A nanobody against a DUF5615 domain-containing protein, worked through swap by swap

The target is a bacterial DUF5615 domain-containing protein, and the binder is a nanobody; each chain is numbered sequentially from its first residue.

Target sequence: MTETVHLLADMNISPLTVALMQQQGWDVIRVSDRLPANAPDWEVLRLAREENRVLITHDLDFSSLLAISGWSKPSLITLRLHNVDPDTVARYVDRVLRRFGQRLLEGCAVSVDEQSIRLRPLPIS

Starting nanobody sequence: QVQLVETGGGLVQAGGSLRLSCVASGGSIRNAPVGWFRQAPGKERDFVAGIFMASGISYYQDSVKGRFTISRDNAKNTVYLQMNSLKPEDTAVYYCKAVLRNEGDPGILTIVWGRGTLVTVSS

Predicted structure:
Amino acid sequence: MTETVHLLADMNISPLTVALMQQQGWDVIRVSDRLPANAPDWEVLRLAREENRVLITHDLDFSSLLAISGWSKPSLITLRLHNVDPDTVARYVDRVLRRFGQRLLEGCAVSVDEQSIRLRPLPIS
Amino acid sequence: QVQLVETGGGLVQAGGSLRLSCVASGGSIRNAPVGWFRQAPGKERDFVAGIFMASGISYYQDSVKGRFTISRDNAKNTVYLQMNSLKPEDTAVYYCKAVLRNEGDPGILTIVWGRGTLVTVSS
Repeated sequence: MTETVHLLADMNISPLTVALMQQQGWDVIRVSDRLPANAPDWEVLRLAREENRVLITHDLDFSSLLAISGWSKPSLITLRLHNVDPDTVARYVDRVLRRFGQRLLEGCAVSVDEQSIRLRPLPIS
Repeated sequence: QVQLVETGGGLVQAGGSLRLSCVASGGSIRNAPVGWFRQAPGKERDFVAGIFMASGISYYQDSVKGRFTISRDNAKNTVYLQMNSLKPEDTAVYYCKAVLRNEGDPGILTIVWGRGTLVTVSS
């Protein structure tokens, strides 16, 4: 059985980024595919956990919510990029998924900026 | 270095109320999320409620919604948990937790826990 990462894109991720990731072969859905587009962050985090999807967001609040919850899932990718062109974002996410896929399946929080990728195991303690 | 101290625990009859306080010292929690957790004997530490100190937005575990209210006073560097309609099942040590984000590198998170305060709800 091949284990692959499944993704949930927060509404602040461009639909063009999602489309590019889907073209690259990733299973990515948007929050609006399951919940109202304005769903509270807590409900978005719960959705990601229930469906065993890695949450992708530009919003720093999700890492704080994940830390407060004490949960070991969902895994989280927080993008802290200055350049948010959809192509650029898709490339950064693809690299994280290919390099850290196993860690994302096990449970981790990843923070990405132009200079670094930082990874912290879940639960954040 | 931030330290958290919980107060307000005690013995109360079922149906009663208590108000817990979590006071931070040694630094500000104004921009932090802060939460309450509880641990009953023999059980894991469970999330109860949380609040973003800056915005006041709060969130609750389903089992306490409508009975517990989290609130904050940024001037006093304090978070409160108002617990109403208490049940024996609410008996636990209650802990305050803060998540501090590094100003120079927001990707760095530091977790601070308080020492806990015991709440006992008798039948």

Every structure and every effect on binding described here is computed by a prediction model, and none has been measured in a laboratory.

Problem: In the binder's second binding loop (CDR2), Tyr59 packs against the target's Trp42, Leu65 and Ile68. In its third loop (CDR3), Ile111 packs against Ile124 and Ser125. True or false: with p.Tyr59Met/p.Ile111Val, the binder is predicted to bind the target less well than the starting design.

Solution: False; it is predicted to bind better, and it becomes the best design so far. Met59 keeps Trp42 and Leu65 but gives up Ile68, while Val111 keeps only Ser125. Both swaps lose a contact, so the contacts don't explain the gain, and the pair can't be split into its parts.

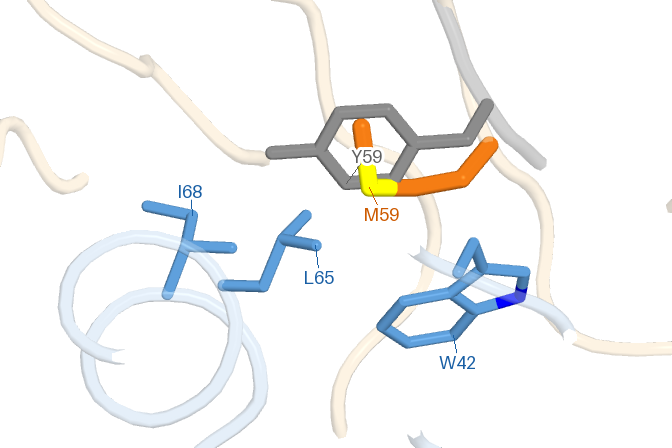
Close-up of p.Tyr59Met/p.Ile111Val, with the old side chains in gray, the new ones in orange and the target's Trp42, Leu65 and Ile68 in blue. Here and below, any dashes link polar atoms that lie close in one sampled model; the text follows the consensus of the predictions, so the two can differ.

Problem: Two CDR3 residues change next. The side chain of Lys97 hydrogen-bonds to the target's backbone at Ala67 and Ile124 and packs on Ile68. Val99 packs on Ala67 and Ile68. Any predicted binding penalty from p.Lys97Arg/p.Val99Asp?

Solution: Yes, a large one, so the best design so far stays as it is. The model can't place this variant on the target with confidence, which leaves no new contacts to read. One possible reason is that Asp99 brings a charge to a spot where valine met the nonpolar Ala67 and Ile68, but the round doesn't separate the two swaps.

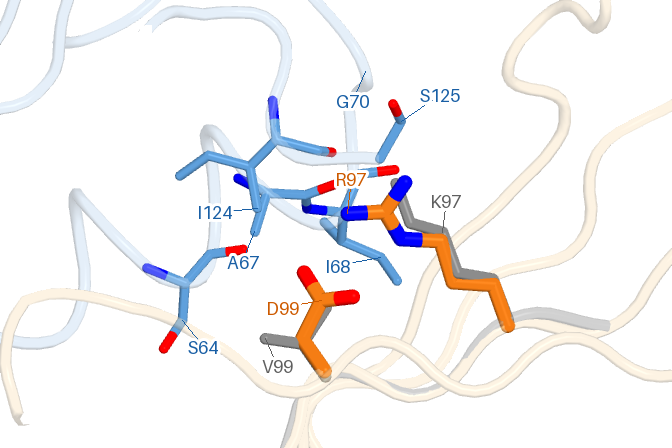
Close-up of p.Lys97Arg/p.Val99Asp, laid onto the earlier design's pose, with the target's Ser64, Ala67, Ile68, Gly70, Ile124 and Ser125.

Problem: Gly35, in the first binding loop (CDR1), has no side chain and makes only a faint contact with the target's Ile68. I am working through a panel of designs and would really appreciate your view: does p.Gly35Leu make the binder stick better to the target, as far as the model can tell?

Solution: No, it is predicted to make binding much worse, and the swap is dropped. Again the model settles on no trustworthy placement. Leucine is far bulkier than glycine, so there may simply be no room for it here.

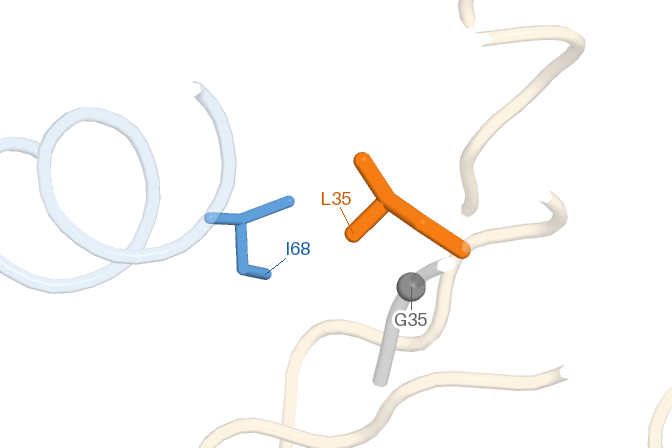
Close-up of p.Gly35Leu, with the target's Ile68.

Problem: Leu109, in CDR3, packs on the target's Ser63, and its backbone hydrogen-bonds to Arg120. Does the p.Leu109Phe variant still hold onto the target as well as before, by prediction?

Solution: No, it is expected to hold on less well, and leucine stays. Phe109 reaches both Ser63 and Ser64, but the backbone hydrogen bond to Arg120 is gone, and the binder's Pro33 no longer packs on Ser64. The larger aromatic ring probably disturbs its surroundings more than its extra contact repays.

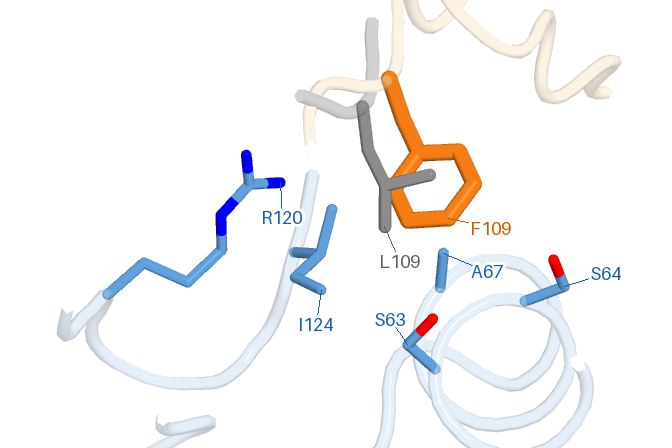
Close-up of p.Leu109Phe, with the target's Ser63, Ser64, Ala67, Arg120 and Ile124.

Problem: This round returns to Gly35, with its faint touch on Ile68, and adds Phe52 of CDR2, which packs on the target's Leu65. Would the p.Gly35Ser/p.Phe52Tyr variant be predicted to bind the target weaker than the best design so far, or stronger?

Solution: Weaker, most likely, so neither swap is kept. Ser35 does gain something: its side chain hydrogen-bonds to the backbone of Ile68 and packs there too. Tyr52, however, loses Leu65 and only grazes Asp61 and Ser64, and the binder's Lys97 stops packing on Ile68. Tyrosine's added hydroxyl may suit a spot beside leucine less well, though the blame can't be assigned to one swap.

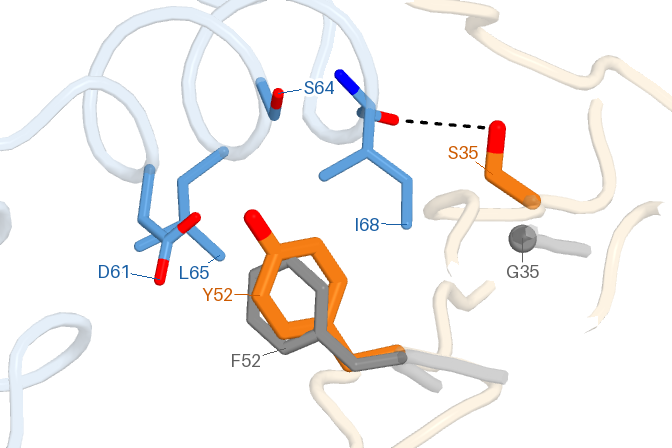
Close-up of p.Gly35Ser/p.Phe52Tyr, with the target's Asp61, Ser64, Leu65 and Ile68.

Problem: Gly35 once more, still a glycine that scarcely meets Ile68. Tell me plainly whether p.Gly35Tyr is predicted to help or harm the binder's binding.

Solution: Harms, and by a wide margin; glycine stays. No dependable pose comes out of the model, so there are no contacts to compare. Tyrosine, like leucine, is a large side chain, and crowding is the likely trouble.

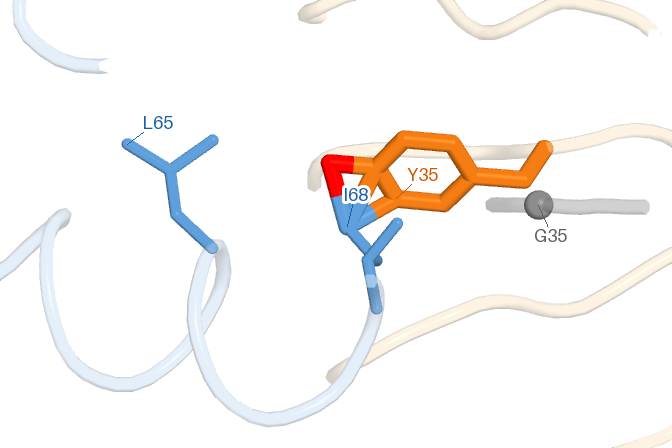
Close-up of p.Gly35Tyr, with the target's Leu65 and Ile68.

Problem: In CDR3, Asp105 forms salt bridges with the target's Arg80 and Arg118, and its neighbor Pro106 lightly touches Leu60 and Arg80. True or false: with p.Asp105Tyr/p.Pro106Asp, the binder is predicted to bind the target less well than the best design so far.

Solution: True, it is expected to bind less well, and the pair is set aside. The negative charge has moved along by one residue: Asp106 now bridges to Arg118, while Tyr105 offers Arg80 only a backbone hydrogen bond. Val111 gains packing on Ile124, but Arg101 loses its packing on Leu60. Losing the charge pairing with Arg80 is a plausible cause.

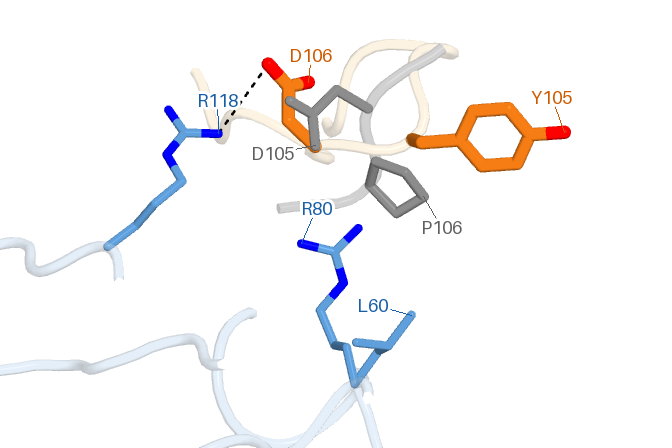
Close-up of p.Asp105Tyr/p.Pro106Asp, with the target's Leu60, Arg80 and Arg118.

Problem: Pro33, in CDR1, packs on the target's Ser64 and Ile68, and Phe52 packs on Leu65. Any predicted binding penalty from p.Pro33Glu/p.Phe52Tyr?

Solution: Yes, a penalty, so both original residues remain. Glu33 still packs on Ser64 but loses Ile68 and sits near the target's Asp61, which carries the same negative charge. Tyr52 keeps Leu65 this time, and Pro106 gains packing on Leu60. Repulsion between Glu33 and Asp61 probably contributes, though the two swaps were only tried together.

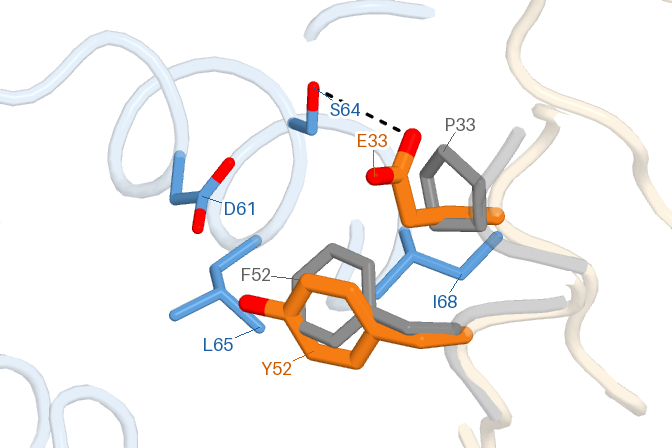
Close-up of p.Pro33Glu/p.Phe52Tyr, with the target's Asp61, Ser64, Leu65 and Ile68.

Problem: Asp105 still bridges to both Arg80 and Arg118. Glutamate has the same charge on a longer side chain. I am weighing up this one as well and would value your view: is p.Asp105Glu predicted to make the binder stick better to the target?

Solution: No, it is predicted to make binding worse, and aspartate stays. Glu105 keeps the salt bridge with Arg118 but not the one with Arg80, and Pro33 loses its packing on Ile68. Charge alone seems not to be enough here; side-chain length likely matters too.

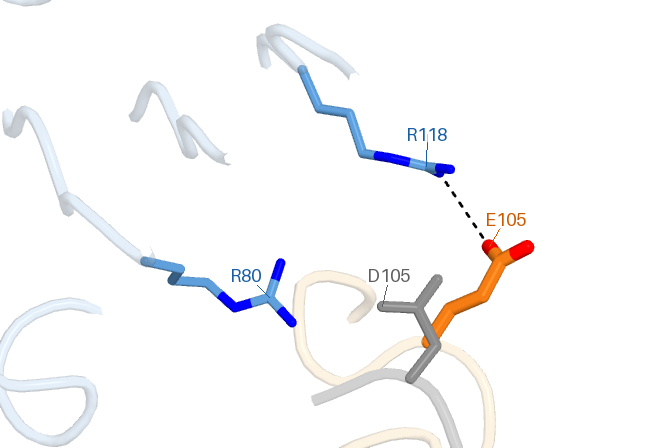
Close-up of p.Asp105Glu, with the target's Arg80 and Arg118.

Problem: Gly107, also in CDR3, barely meets the target's Arg80 and Arg118. Does the p.Gly107Asp variant still hold onto the target as well as before, by prediction?

Solution: Yes, and even better; it becomes the best design so far. Asp107 forms salt bridges with Arg80 and Arg118, hydrogen-bonds to Ser111, packs on Arg118, and makes a backbone hydrogen bond to Arg120. In exchange, Asp105 gives up its bridge to Arg80, and Lys97 its hydrogen bond to the backbone of Ile124. A negative charge placed among arginines is the likely source of the gain.

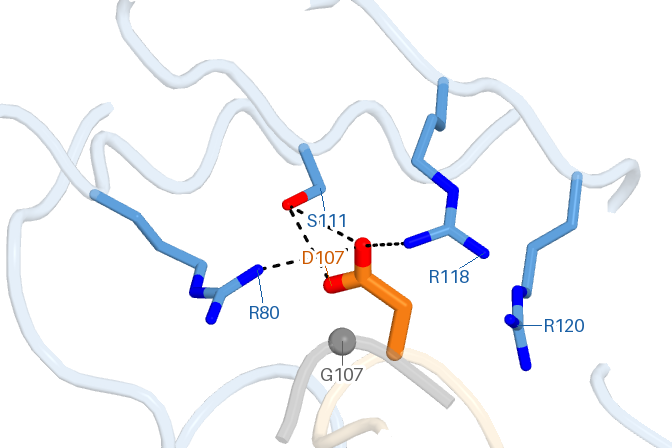
Close-up of p.Gly107Asp, with the target's Arg80, Ser111, Arg118 and Arg120.

Problem: Val99 packs on the target's Ala67 and Ile68, and Leu109 on Ser63 and Ile124. Would the p.Val99Leu/p.Leu109Gln variant be predicted to bind the target weaker than the best design so far, or stronger?

Solution: Weaker, most likely, and by a lot; the pair is not kept. The model finds no placement it can stand behind. Glutamine is polar where leucine packed on Ile124, which may hurt, but the larger Leu99 could equally be at fault.

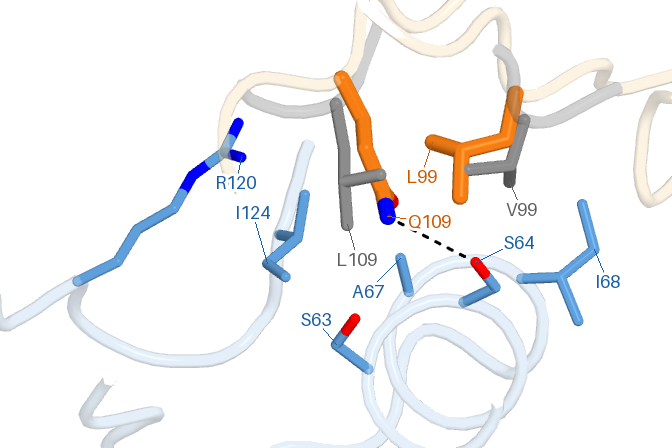
Close-up of p.Val99Leu/p.Leu109Gln, with the target's Ser63, Ser64, Ala67, Ile68, Arg120 and Ile124.

Problem: Leu109 packs on the target's Ser63 and Ile124, and Val111 on Ser125. Tell me plainly whether p.Leu109Phe/p.Val111Pro is predicted to help or harm the binder's binding.

Solution: Harms, severely, so neither swap goes forward. Yet Phe109 touches more than leucine did, namely Ser63, Ser64, Ala67 and Ile124, and Pro111 keeps Ser125. Phe52 trades Asp61 for Ser64. The contacts don't account for so large a drop; proline's rigidity may upset the loop, but that is a guess.

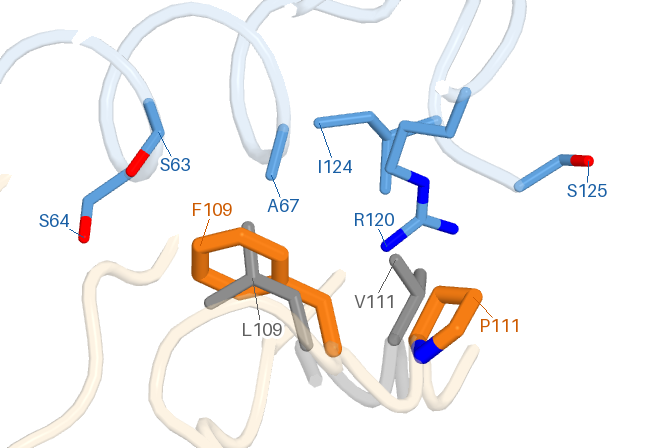
Close-up of p.Leu109Phe/p.Val111Pro, with the target's Ser63, Ser64, Ala67, Arg120, Ile124 and Ser125.

Problem: Pro106 now packs on the target's Arg80. True or false: with p.Pro106Val, the binder is predicted to bind the target less well than the best design so far.

Solution: False; it is predicted to bind about equally well. With no clear gain, proline stays. Val106 keeps Arg80 and adds packing on Leu60. Both residues are modest in size and nonpolar, which may be why the exchange matters so little.

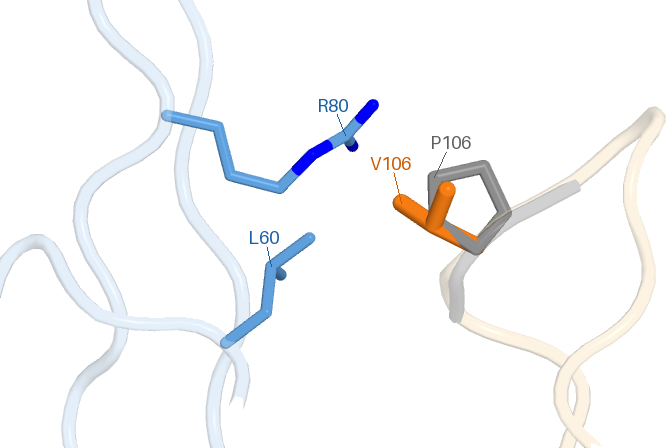
Close-up of p.Pro106Val, with the target's Leu60 and Arg80.

Problem: Asp107 holds salt bridges with the target's Arg80 and Arg118, a hydrogen bond to Ser111, packing on Arg118 and a backbone hydrogen bond to Arg120. Any predicted binding penalty from p.Asp107Ile?

Solution: Yes, a penalty, and aspartate is retained. Ile107 packs widely, on Ala109, Ser111, Arg118, Leu119 and Arg120, and keeps the backbone hydrogen bond. Nearby, Arg101 swaps its hydrogen bond to Ser63 for a salt bridge with Asp61, and Pro106 gains Leu60 and a backbone hydrogen bond to Ser63. What isoleucine can't replace is the charge facing the arginines, and that probably outweighs the rest.

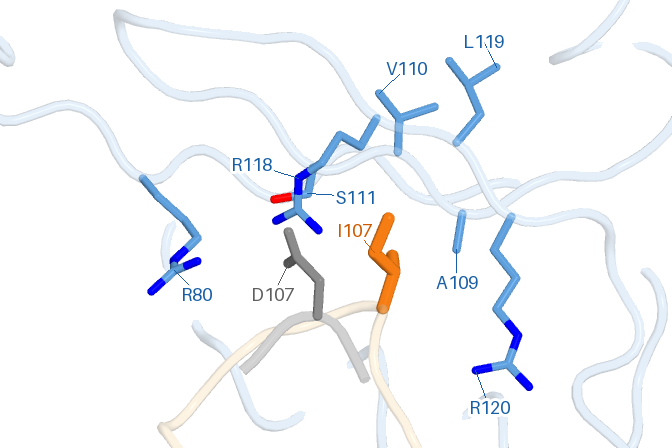
Close-up of p.Asp107Ile, with the target's Arg80, Ala109, Val110, Ser111, Arg118, Leu119 and Arg120.

Problem: Pro33 packs on the target's Ser64 and Ile68. One more for the panel, and your view is welcome: is p.Pro33Leu predicted to make the binder stick better to the target?

Solution: Yes, it is predicted to improve binding greatly, and it becomes the best design so far. Leu33 keeps Ser64 and Ile68 and adds Leu65. Val99 also gains Ser64, while Phe37 loses Ser69. A larger, flexible nonpolar side chain likely suits the neighborhood of Leu65 and Ile68.

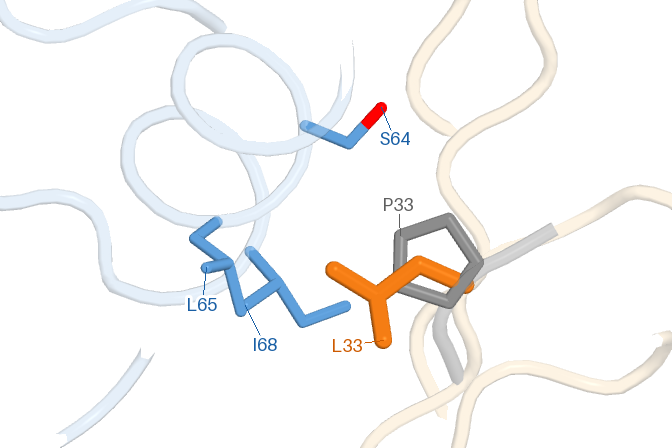
Close-up of p.Pro33Leu, with the target's Ser64, Leu65 and Ile68.

Problem: The side chain of Arg101, in CDR3, hydrogen-bonds to the backbone of the target's Leu60 and to Ser63 and Ser64, and packs on Leu60. Does the p.Arg101Leu variant still hold onto the target as well as before, by prediction?

Solution: No, it is expected to hold on far less well, so arginine stays. Leu101 only brushes Ser64. Leucine can't form side-chain hydrogen bonds, and losing that whole set is the likely reason.

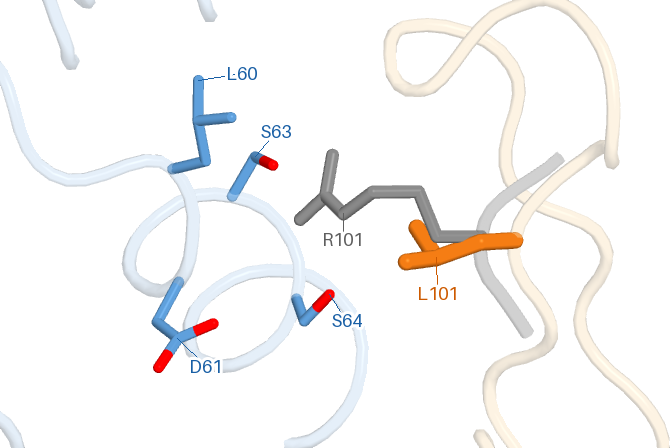
Close-up of p.Arg101Leu, with the target's Leu60, Asp61, Ser63 and Ser64.

That was the last round. The best design overall carries p.Pro33Leu, p.Tyr59Met, p.Gly107Asp and p.Ile111Val, and is predicted to bind far better than the starting design.

Final nanobody sequence: QVQLVETGGGLVQAGGSLRLSCVASGGSIRNALVGWFRQAPGKERDFVAGIFMASGISMYQDSVKGRFTISRDNAKNTVYLQMNSLKPEDTAVYYCKAVLRNEGDPDILTVVWGRGTLVTVSS

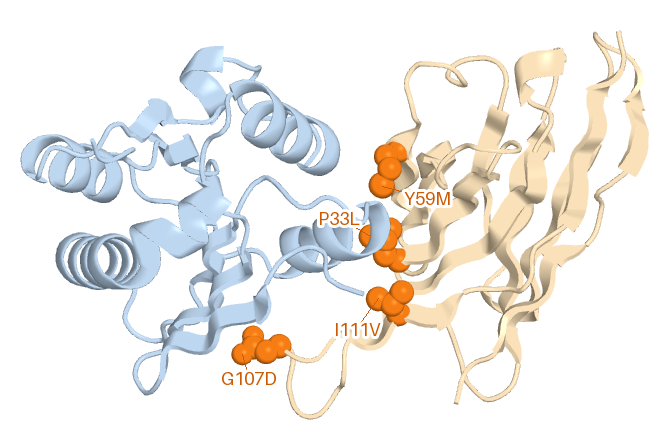
The whole final complex, with the target in pale blue, the binder in pale orange and the side chains that differ from the start as orange spheres.

What does this target want from a binder? The predictions favor a nonpolar side chain at position 33, with leucine ahead of proline, facing the target's helical Ser64, Leu65 and Ile68. They favor glycine at 35, where leucine and tyrosine both fare far worse. At 101 they favor arginine, for its hydrogen bonds around Leu60, Ser63 and Ser64. Opposite Arg80 and Arg118 they favor aspartate at both 105 and 107; glutamate at 105 and isoleucine at 107 each fall short. Leucine suits 109 better than phenylalanine, and 106 accepts proline or valine. Other lessons are less certain, because the swaps came in pairs: keeping Phe52, Lys97 and Val99 looks prudent, as does avoiding a negative charge at 33, near Asp61, and proline at 111. Methionine at 59 and valine at 111 help as a pair, with their separate shares unknown.